Q: The target is the ribonuclease P protein component from Nitrosomonadales, and the binder is a nanobody, each numbered sequentially along its chain.

Target: MGSEPNKVATLPRSFRLSRQQGFTRILQVKARTNSWFAVHTKANVSGHARLGISVSKRVLPAATQRNKVKRLIRECFRRNARCGLTNDVVIRLRKPLVDKKDIAIARVALNESLISVLATK

Starting binder: QVQLVESGGGLVQAGDSLRVSCAGSGFNFEYALMGWFRQAPGKEREFVASIGDDGSTNYADSVRGRFTISRDNAESMMYLQMNSLKPEDTAVYYCAAGIDIDGETDREEYYGYWGQGTQVTVSS

Predicted starting complex, target first:
């Protein structure tokens, strides 16, 4: 059903990949790429899944738009992550994503990528 | 095993040019944010230049217009062409690799792999 909570460790930080220690490791794996996102996954020894998000101001200059895409990414990750996974997942935005029609399409594409990446384990 | 190896440092006169290089191995170079940092004696390490996986560049104000960063993904190499060198450019120059998280590519914490550094000395 749901994951069993670990001693109040349901904090967002347990699912967050550290910028200094975790992000760069994904350079050792090839990305699964769709129109808007590059999705990197690498097994970890931390005992649970972790998410890193890259939404650069060079791709989306407006902070409000970057925050919208970050929320989209987190939502898709939560829906597709399951108990017992031990993967670091880094999702990088590749091109501007602003238009509501594009956001709807990108959400579907990201879910498909995450299902593929997370289901094969 | 990830390695970053700098080369090309040396002693030059003020006004001269010098090119330093960085060879990367053990990771997918084409996805990396690559950067140059430098540390002068008695000072904190500071950002010099970065080049993203999309080719976009960023430079510290102190070197803009004089230094040019470039990369060759096929050879897994990054370069820094340093023109019109000044004594204040004297430092150990470090190659670094990381991920562009939010576009603030001058942040050391975005770079998880580092080289040993190469000394550049500019005499007056």
């Amino acid at each position: 059903m749901g994951s069993e909570p670990n001693k109040v460790a349901t904090l967002p930080r347990s699912f967050r990949l550290s910028r200094q220690q975790g992000f760069t490791r994904i350079l050792q794996v090839k990305a699964r790429t769709n129109s808007w996102f590059a999705v990197h996954t690498k097994a970890n020894v931390s005992g649970h899944a972790r998410l890193g998000i890259s939404v650069s101001k060079r791709v989306l200059p407006a902070a409000t738009q970057r925050n919208k895409v970050k929320r989209l990414i987190r939502e898709c990750f939560r829906r597709n992550a399951r108990c017992g996974l031990t993967n670091d997942v880094v999702i990088r935005l590749r091109k501007p994503l602003v238009d509501k029609k594009d956001i709807a399409i990108a959400r579907v594409a990201l879910n498909e990528s995450l299902i593929s990446v997370l289901a094969t384990k | 095993q990830v390695q970053l190896v700098e080369s090309g440092g040396g002693l030059v006169q003020a006004g001269d040019s010098l090119r330093v290089s960085c060879a990367g191995s053990g990771f997918n170079f084409e996805y990396a944010l690559m950067g140059w940092f430098r540390q002068a004696p008695g000072k904190e390490r500071e950002f010099v230049a970065s080049i993203g996986d999309d080719g976009s560049t960023n430079y510290a104000d102190s070197v803009r217009g004089r230094f040019t960063i470039s990369r060759d993904n096929a050879e897994s190499m990054m370069y820094l062409q340093m023109n019109s060198l000044k004594p204040e450019d004297t430092a150990v120059y470090y190659c670094a690799a990381g991920i562009d998280i939010d576009g603030e590519t001058d942040r050391e914490e975005y770079y998880g792999y580092w080289g040993q550094g190469t000394q550049v000395t500019v005499s007056s």

A: Every structure and binding outcome here comes from computation, not from experimental measurement.

Q: In the first round, is the binder's N28→F variant worth pursuing for binding?

A: Yes, it is predicted to bind better. In CDR1, N28 hydrogen-bonds to the backbone of target L27 and V29. Phenylalanine keeps the backbone-to-backbone bond with L27 and lays its ring against target Q28, V29 and K30, probably burying more surface. This becomes the baseline.

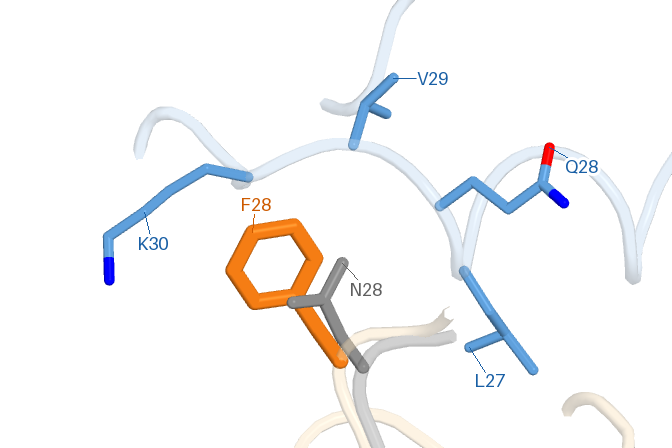
N28→F, with the old side chain in gray, the new one in orange, and target L27, Q28, V29 and K30 in blue. These views use one predicted model apiece and draw its polar contacts as dashes; the text goes by what most predictions agree on, which may be fewer bonds.

Q: What does I101→V do to binding?

A: Nothing notable; predicted binding holds steady. Like isoleucine, valine at this CDR3 position rests against target R19 and F23 and bonds through its backbone to target V55. The extra carbon seems dispensable, and the baseline stays.

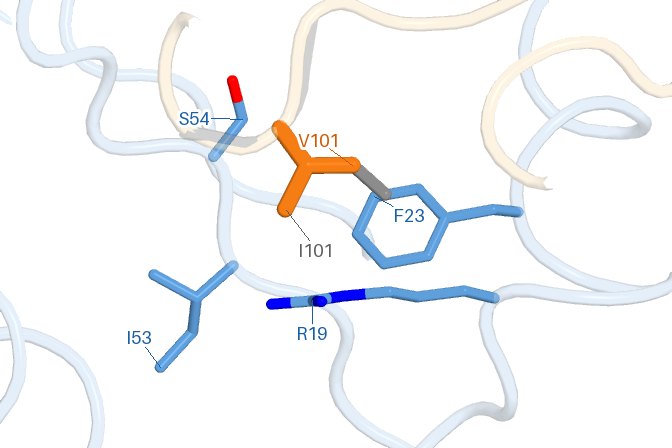
I101→V with target R19, F23, I53 and S54.

Q: Would Y31→R strengthen how the binder grips the target?

A: No, the modelled grip weakens sharply. Y31 in CDR1 lies against target K30, A31 and H40 and hydrogen-bonds to the A31 backbone. Arginine gives that up and only grazes target L27, T33 and R92. A positive charge is probably unwelcome so near R92.

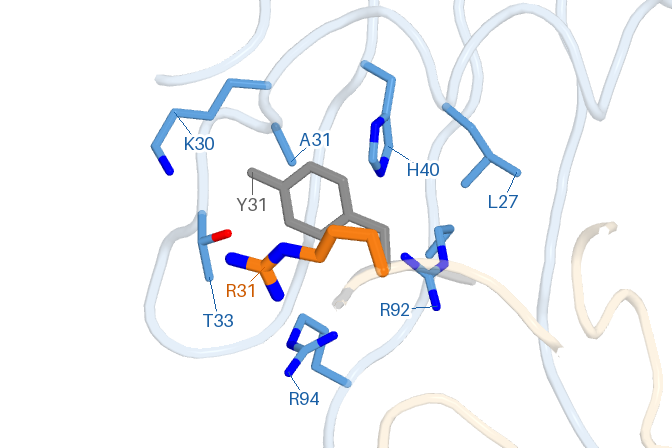
Y31→R with target residues including K30, A31, H40 and R92.

Q: Does Y31→L favour or disfavour binding?

A: It disfavours predicted binding, though less than arginine does. Leucine loses the tyrosine's hydrogen bond and merely brushes target L27, V29, H40 and R92. It apparently offers this polar patch nothing in return, so Y31 stays.

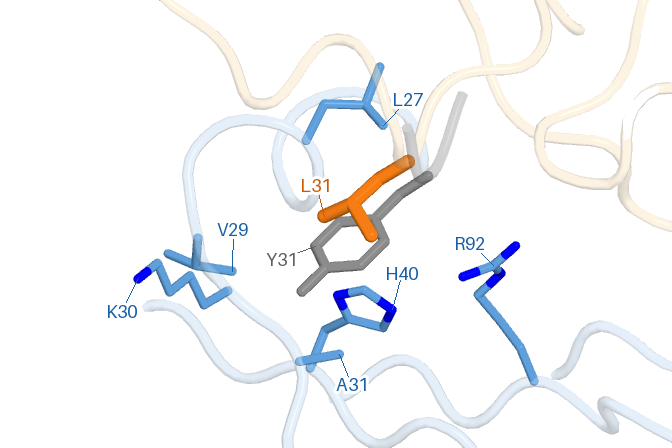
Y31→L with target residues including L27, V29, H40 and R92.

Q: If A32→F/Y110→W were built, would it beat the baseline at binding?

A: Probably not; it is predicted to fall far short. In the baseline, A32 in CDR1 touches target L27, and Y110 in CDR3 touches target R19. The variant has no reliable placement on the target. Added bulk may crowd the interface, but neither substitution can be singled out.

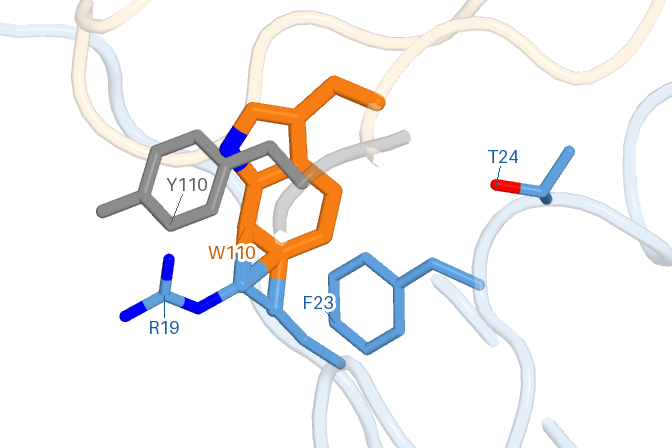
The Y110→W substitution with target R19, F23 and T24.

Q: Does D100→E/I101→V retain less affinity than the baseline?

A: Yes, far less is predicted. E100 keeps the backbone bond to target S54 but loses the aspartate's hydrogen bond to target S56. Binder residues 101 to 103 also lose their backbone bonds to target V55, S56 and K57. Since I101→V alone is neutral, the longer glutamate, by itself or with valine, probably pulls CDR3 out of alignment.

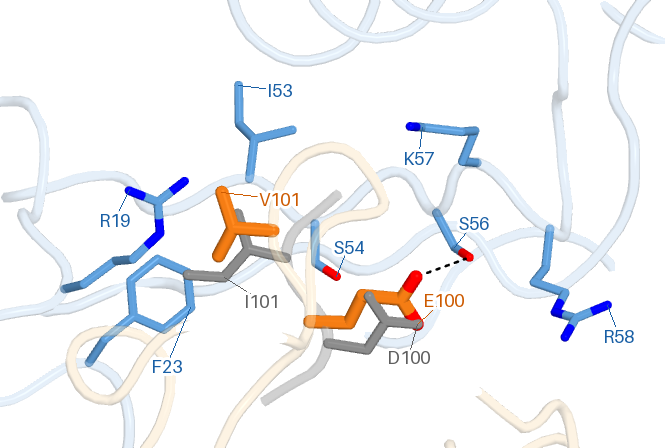
D100→E/I101→V with target residues including F23, S54, S56 and K57.

Q: Is Y31→R/I99→L worth pursuing for binding?

A: No, it is predicted to bind far worse. I99 in CDR3 normally nestles among target F23, I26, L27 and R92, but this variant finds no dependable binding arrangement. Y31→R is already very costly alone, so the effect of leucine at 99 remains unknown.

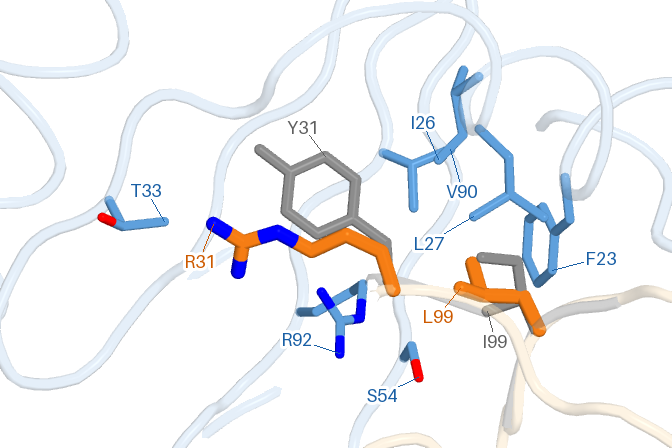
Y31→R/I99→L with target residues including F23, I26, L27 and R92.

Q: What does F28→T/Y31→W do to binding?

A: It greatly weakens predicted binding. Threonine hydrogen-bonds to the backbone of target L27 but gives up the ring's contact with target Q28, V29 and K30. Tryptophan spreads across target A31, T33, A38, H40 and R92 without the tyrosine's hydrogen bond. Either loss could matter, and the baseline is unchanged.

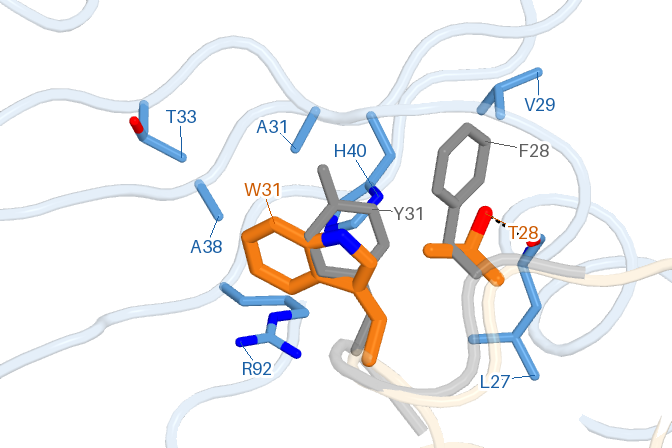
F28→T/Y31→W with target residues including L27, A31, H40 and R92.

Q: Would I101→V/G103→D strengthen the grip?

A: No, the computed grip is much weaker. D103 gains a salt bridge with target R66 and a bond to the target K57 backbone. However, the backbone bonds from binder residues 101 to 103 to target V55, S56 and K57 disappear, and V101 leaves target F23. Valine alone is tolerated, which suggests this stretch of CDR3 needs glycine's small size or flexibility.

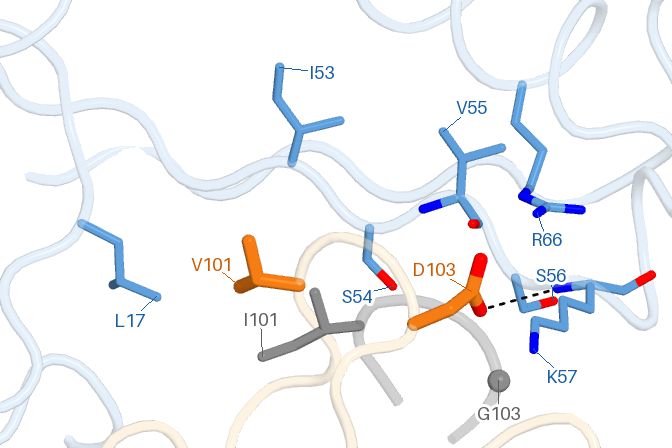
I101→V/G103→D with target residues including V55, S56, K57 and R66.

Q: Does N58→Y/I101→F favour or disfavour binding?

A: It favours predicted binding. In CDR2, N58 has no steady contact, and tyrosine only skims target R58. F101 keeps the contact with target F23 and the V55 backbone bond, and trades target R19 for Q20. Binder E109 and Y111 gain backbone bonds to target Q21, while D102 loses a salt bridge with R19. The contacts point toward F101 as the larger contributor, but neither substitution is tested alone. Both enter the baseline.

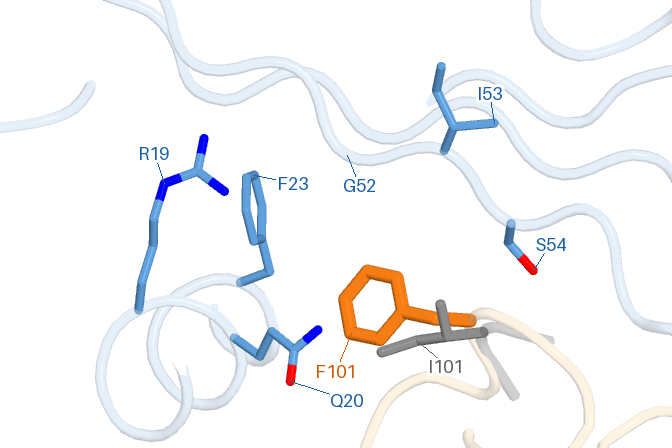
The I101→F substitution with target residues including R19, Q20 and F23.

Q: If A97→M were built, would it beat the baseline?

A: Probably not; it is expected to fall well short. At the base of CDR3, A97 is just within reach of target T24. Methionine presses against target T24 and L27, but binder I99 loses target I26, F101 loses Q20, and E109 loses its backbone bond to Q21. The larger side chain seems to wedge the loop out of position.

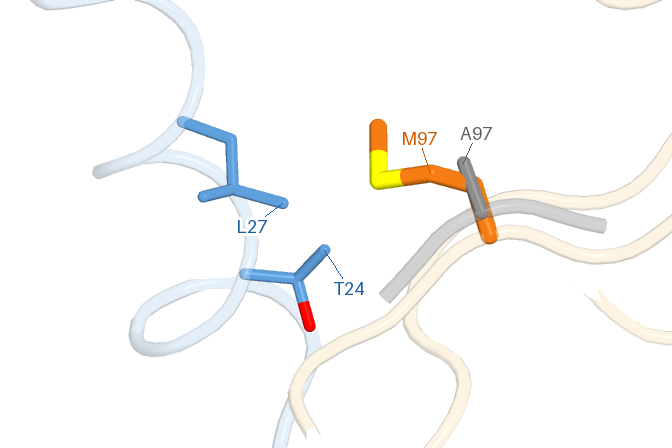
A97→M with target T24 and L27.

Q: Does D100→K retain less affinity than the baseline?

A: Yes, much less is predicted. Lysine loses the backbone bond to target S54 and hardly reaches target I53 and S54. Binder F101 and D102 lose their backbone bonds to target V55 and K57, and E104 loses its salt bridge with K57. Charge reversal near target K57 and R58 may contribute, though the earlier glutamate variant suggests length matters too.

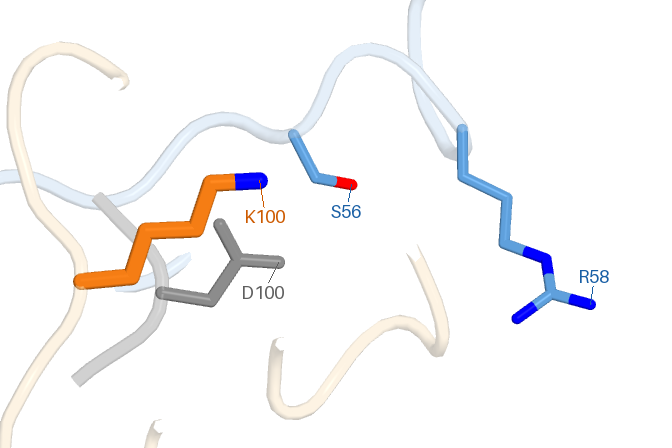
D100→K with target S56 and R58.

Q: Is Y31→D worth pursuing for binding?

A: Yes, it is predicted to bind better. Aspartate gives up the tyrosine's contacts with target K30 and A31, stays against H40, and forms a salt bridge with R92. Complementary charge plausibly explains why it helps where leucine and arginine hurt. D31 joins the baseline.

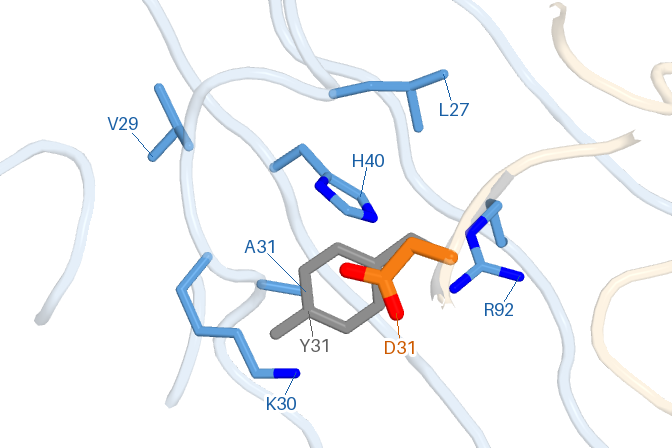
Y31→D with target residues including K30, A31, H40 and R92.

Q: What does G26→S do to binding?

A: It weakens predicted binding severely. Either residue at this CDR1 position makes only glancing contact with target Q28, so direct contacts do not explain the drop. Binder F27 loses target Q28, I99 shifts from T24 to L27, and F101 loses Q20. Perhaps the loop needs a backbone shape that glycine adopts more easily.

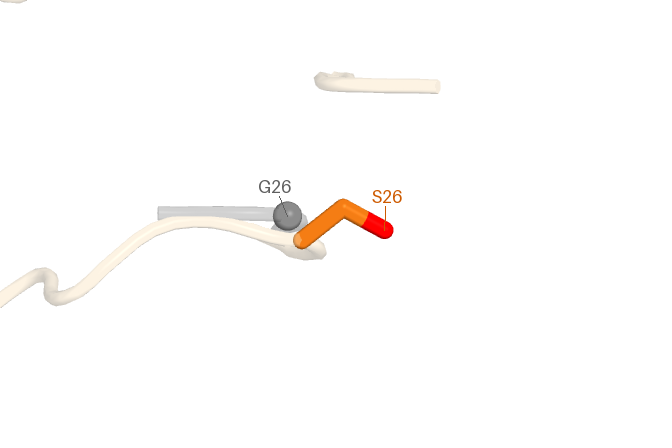
G26→S, with no target residue close enough to be drawn.

Q: Would F101→W strengthen the grip?

A: No, the modelled grip weakens. Tryptophan keeps target F23 and the V55 backbone bond, leaves Q20, and reaches R19, G52, I53, S54 and V90. Meanwhile binder I99 loses target T24 and I26, and E109 loses L17. The bigger ring appears to gain its contacts by displacing its neighbours, so F101 stays.

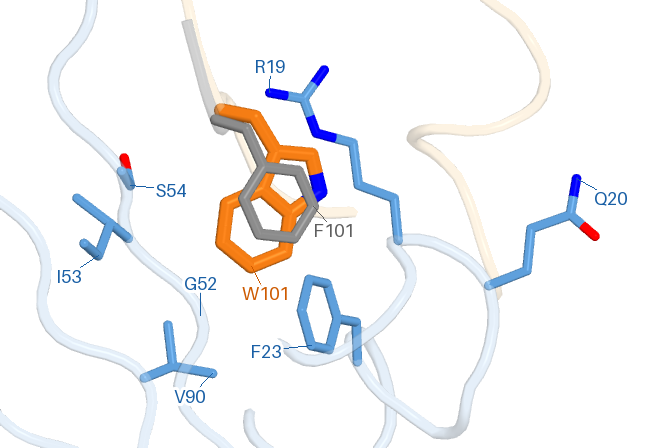
F101→W with target residues including F23, I53, S54 and V90.

Q: Does F27→T favour or disfavour binding?

A: It strongly disfavours predicted binding. The binder's F27 in CDR1 sits against target L27 and Q28, and with threonine no trustworthy complex emerges. The small polar side chain probably cannot replace the ring, which may also support the loop's shape.

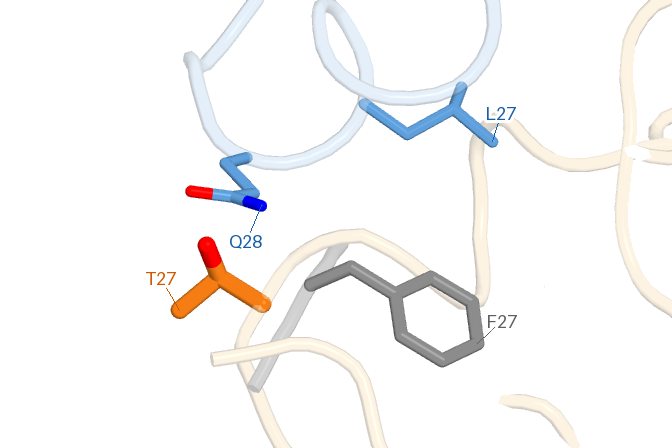
F27→T laid onto the baseline's pose, with target L27 and Q28.

Q: If E104→Y were built, would it beat the baseline?

A: Probably not; they are predicted to be about even. In CDR3, E104 forms a salt bridge with target K57, whereas tyrosine leans against that lysine. One interaction seems to stand in for the other, and the baseline keeps E104.

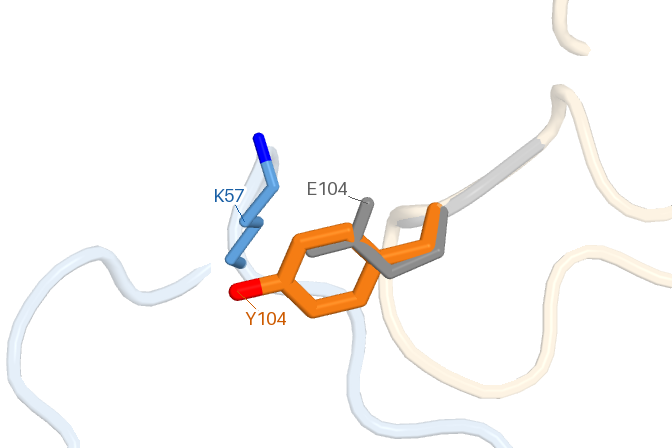
E104→Y with target K57.

Q: Does E108→I retain less affinity than the baseline?

A: No, predicted affinity is about the same. E108 in CDR3 only brushes target Q21, and isoleucine makes similarly faint contact with target L17 and Q21. The position seems too peripheral for the swap to matter, so E108 stays.

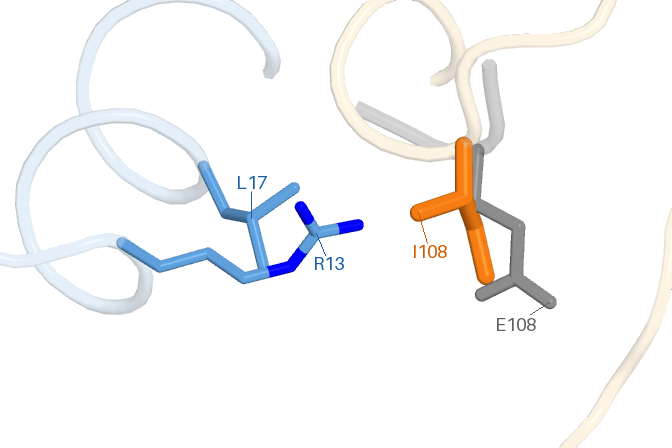
E108→I with target R13 and L17.

Q: Which design is best overall?

A: The one carrying N28→F/Y31→D/N58→Y/I101→F. It is predicted to bind far better than the starting nanobody, and its interface is modelled with confidence.

Final binder: QVQLVESGGGLVQAGDSLRVSCAGSGFFFEDALMGWFRQAPGKEREFVASIGDDGSTYYADSVRGRFTISRDNAESMMYLQMNSLKPEDTAVYYCAAGIDFDGETDREEYYGYWGQGTQVTVSS

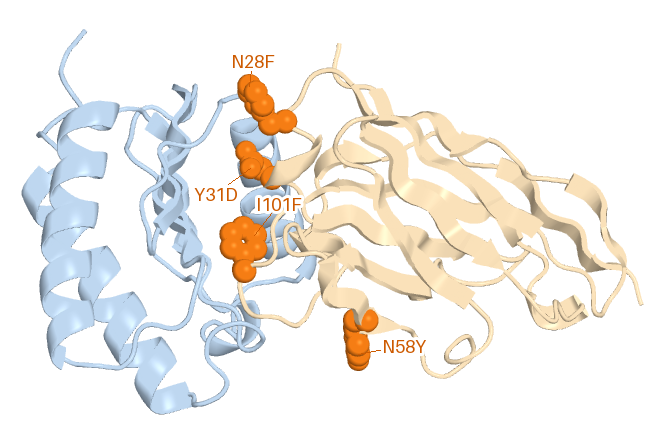
The whole final complex, with the target in pale blue, the binder in pale orange, and side chains that differ from the start as orange spheres.

Q: What does this target want from a binder?

A: The predictions favour nonpolar side chains along the target's helical stretch from Q20 to Q28 and the loop after it. Binder F27 and F28 cover target L27 through K30, I99 meets F23 and I26, and F101 meets Q20 and F23. Valine matches isoleucine at 101, phenylalanine does better when accompanied by Y58, and tryptophan seems too large.

They also favour well-placed acids facing the target's basic residues. Binder D31 and D53 pair with target R92, E30 with K30, and D100 with R58. The binder's stretch from D100 to G103 should keep its backbone bonds to target S54 through K57, which seems to call for a short aspartate at 100 and glycine at 103. Positions 104 and 108 look more forgiving.

The predictions argue against positive charges at binder positions 31 and 100, leucine at 31, losing the ring at 27, and enlarging G26 or A97. Across these rounds, new contacts tend not to pay when they dislodge the ones CDR3 already makes.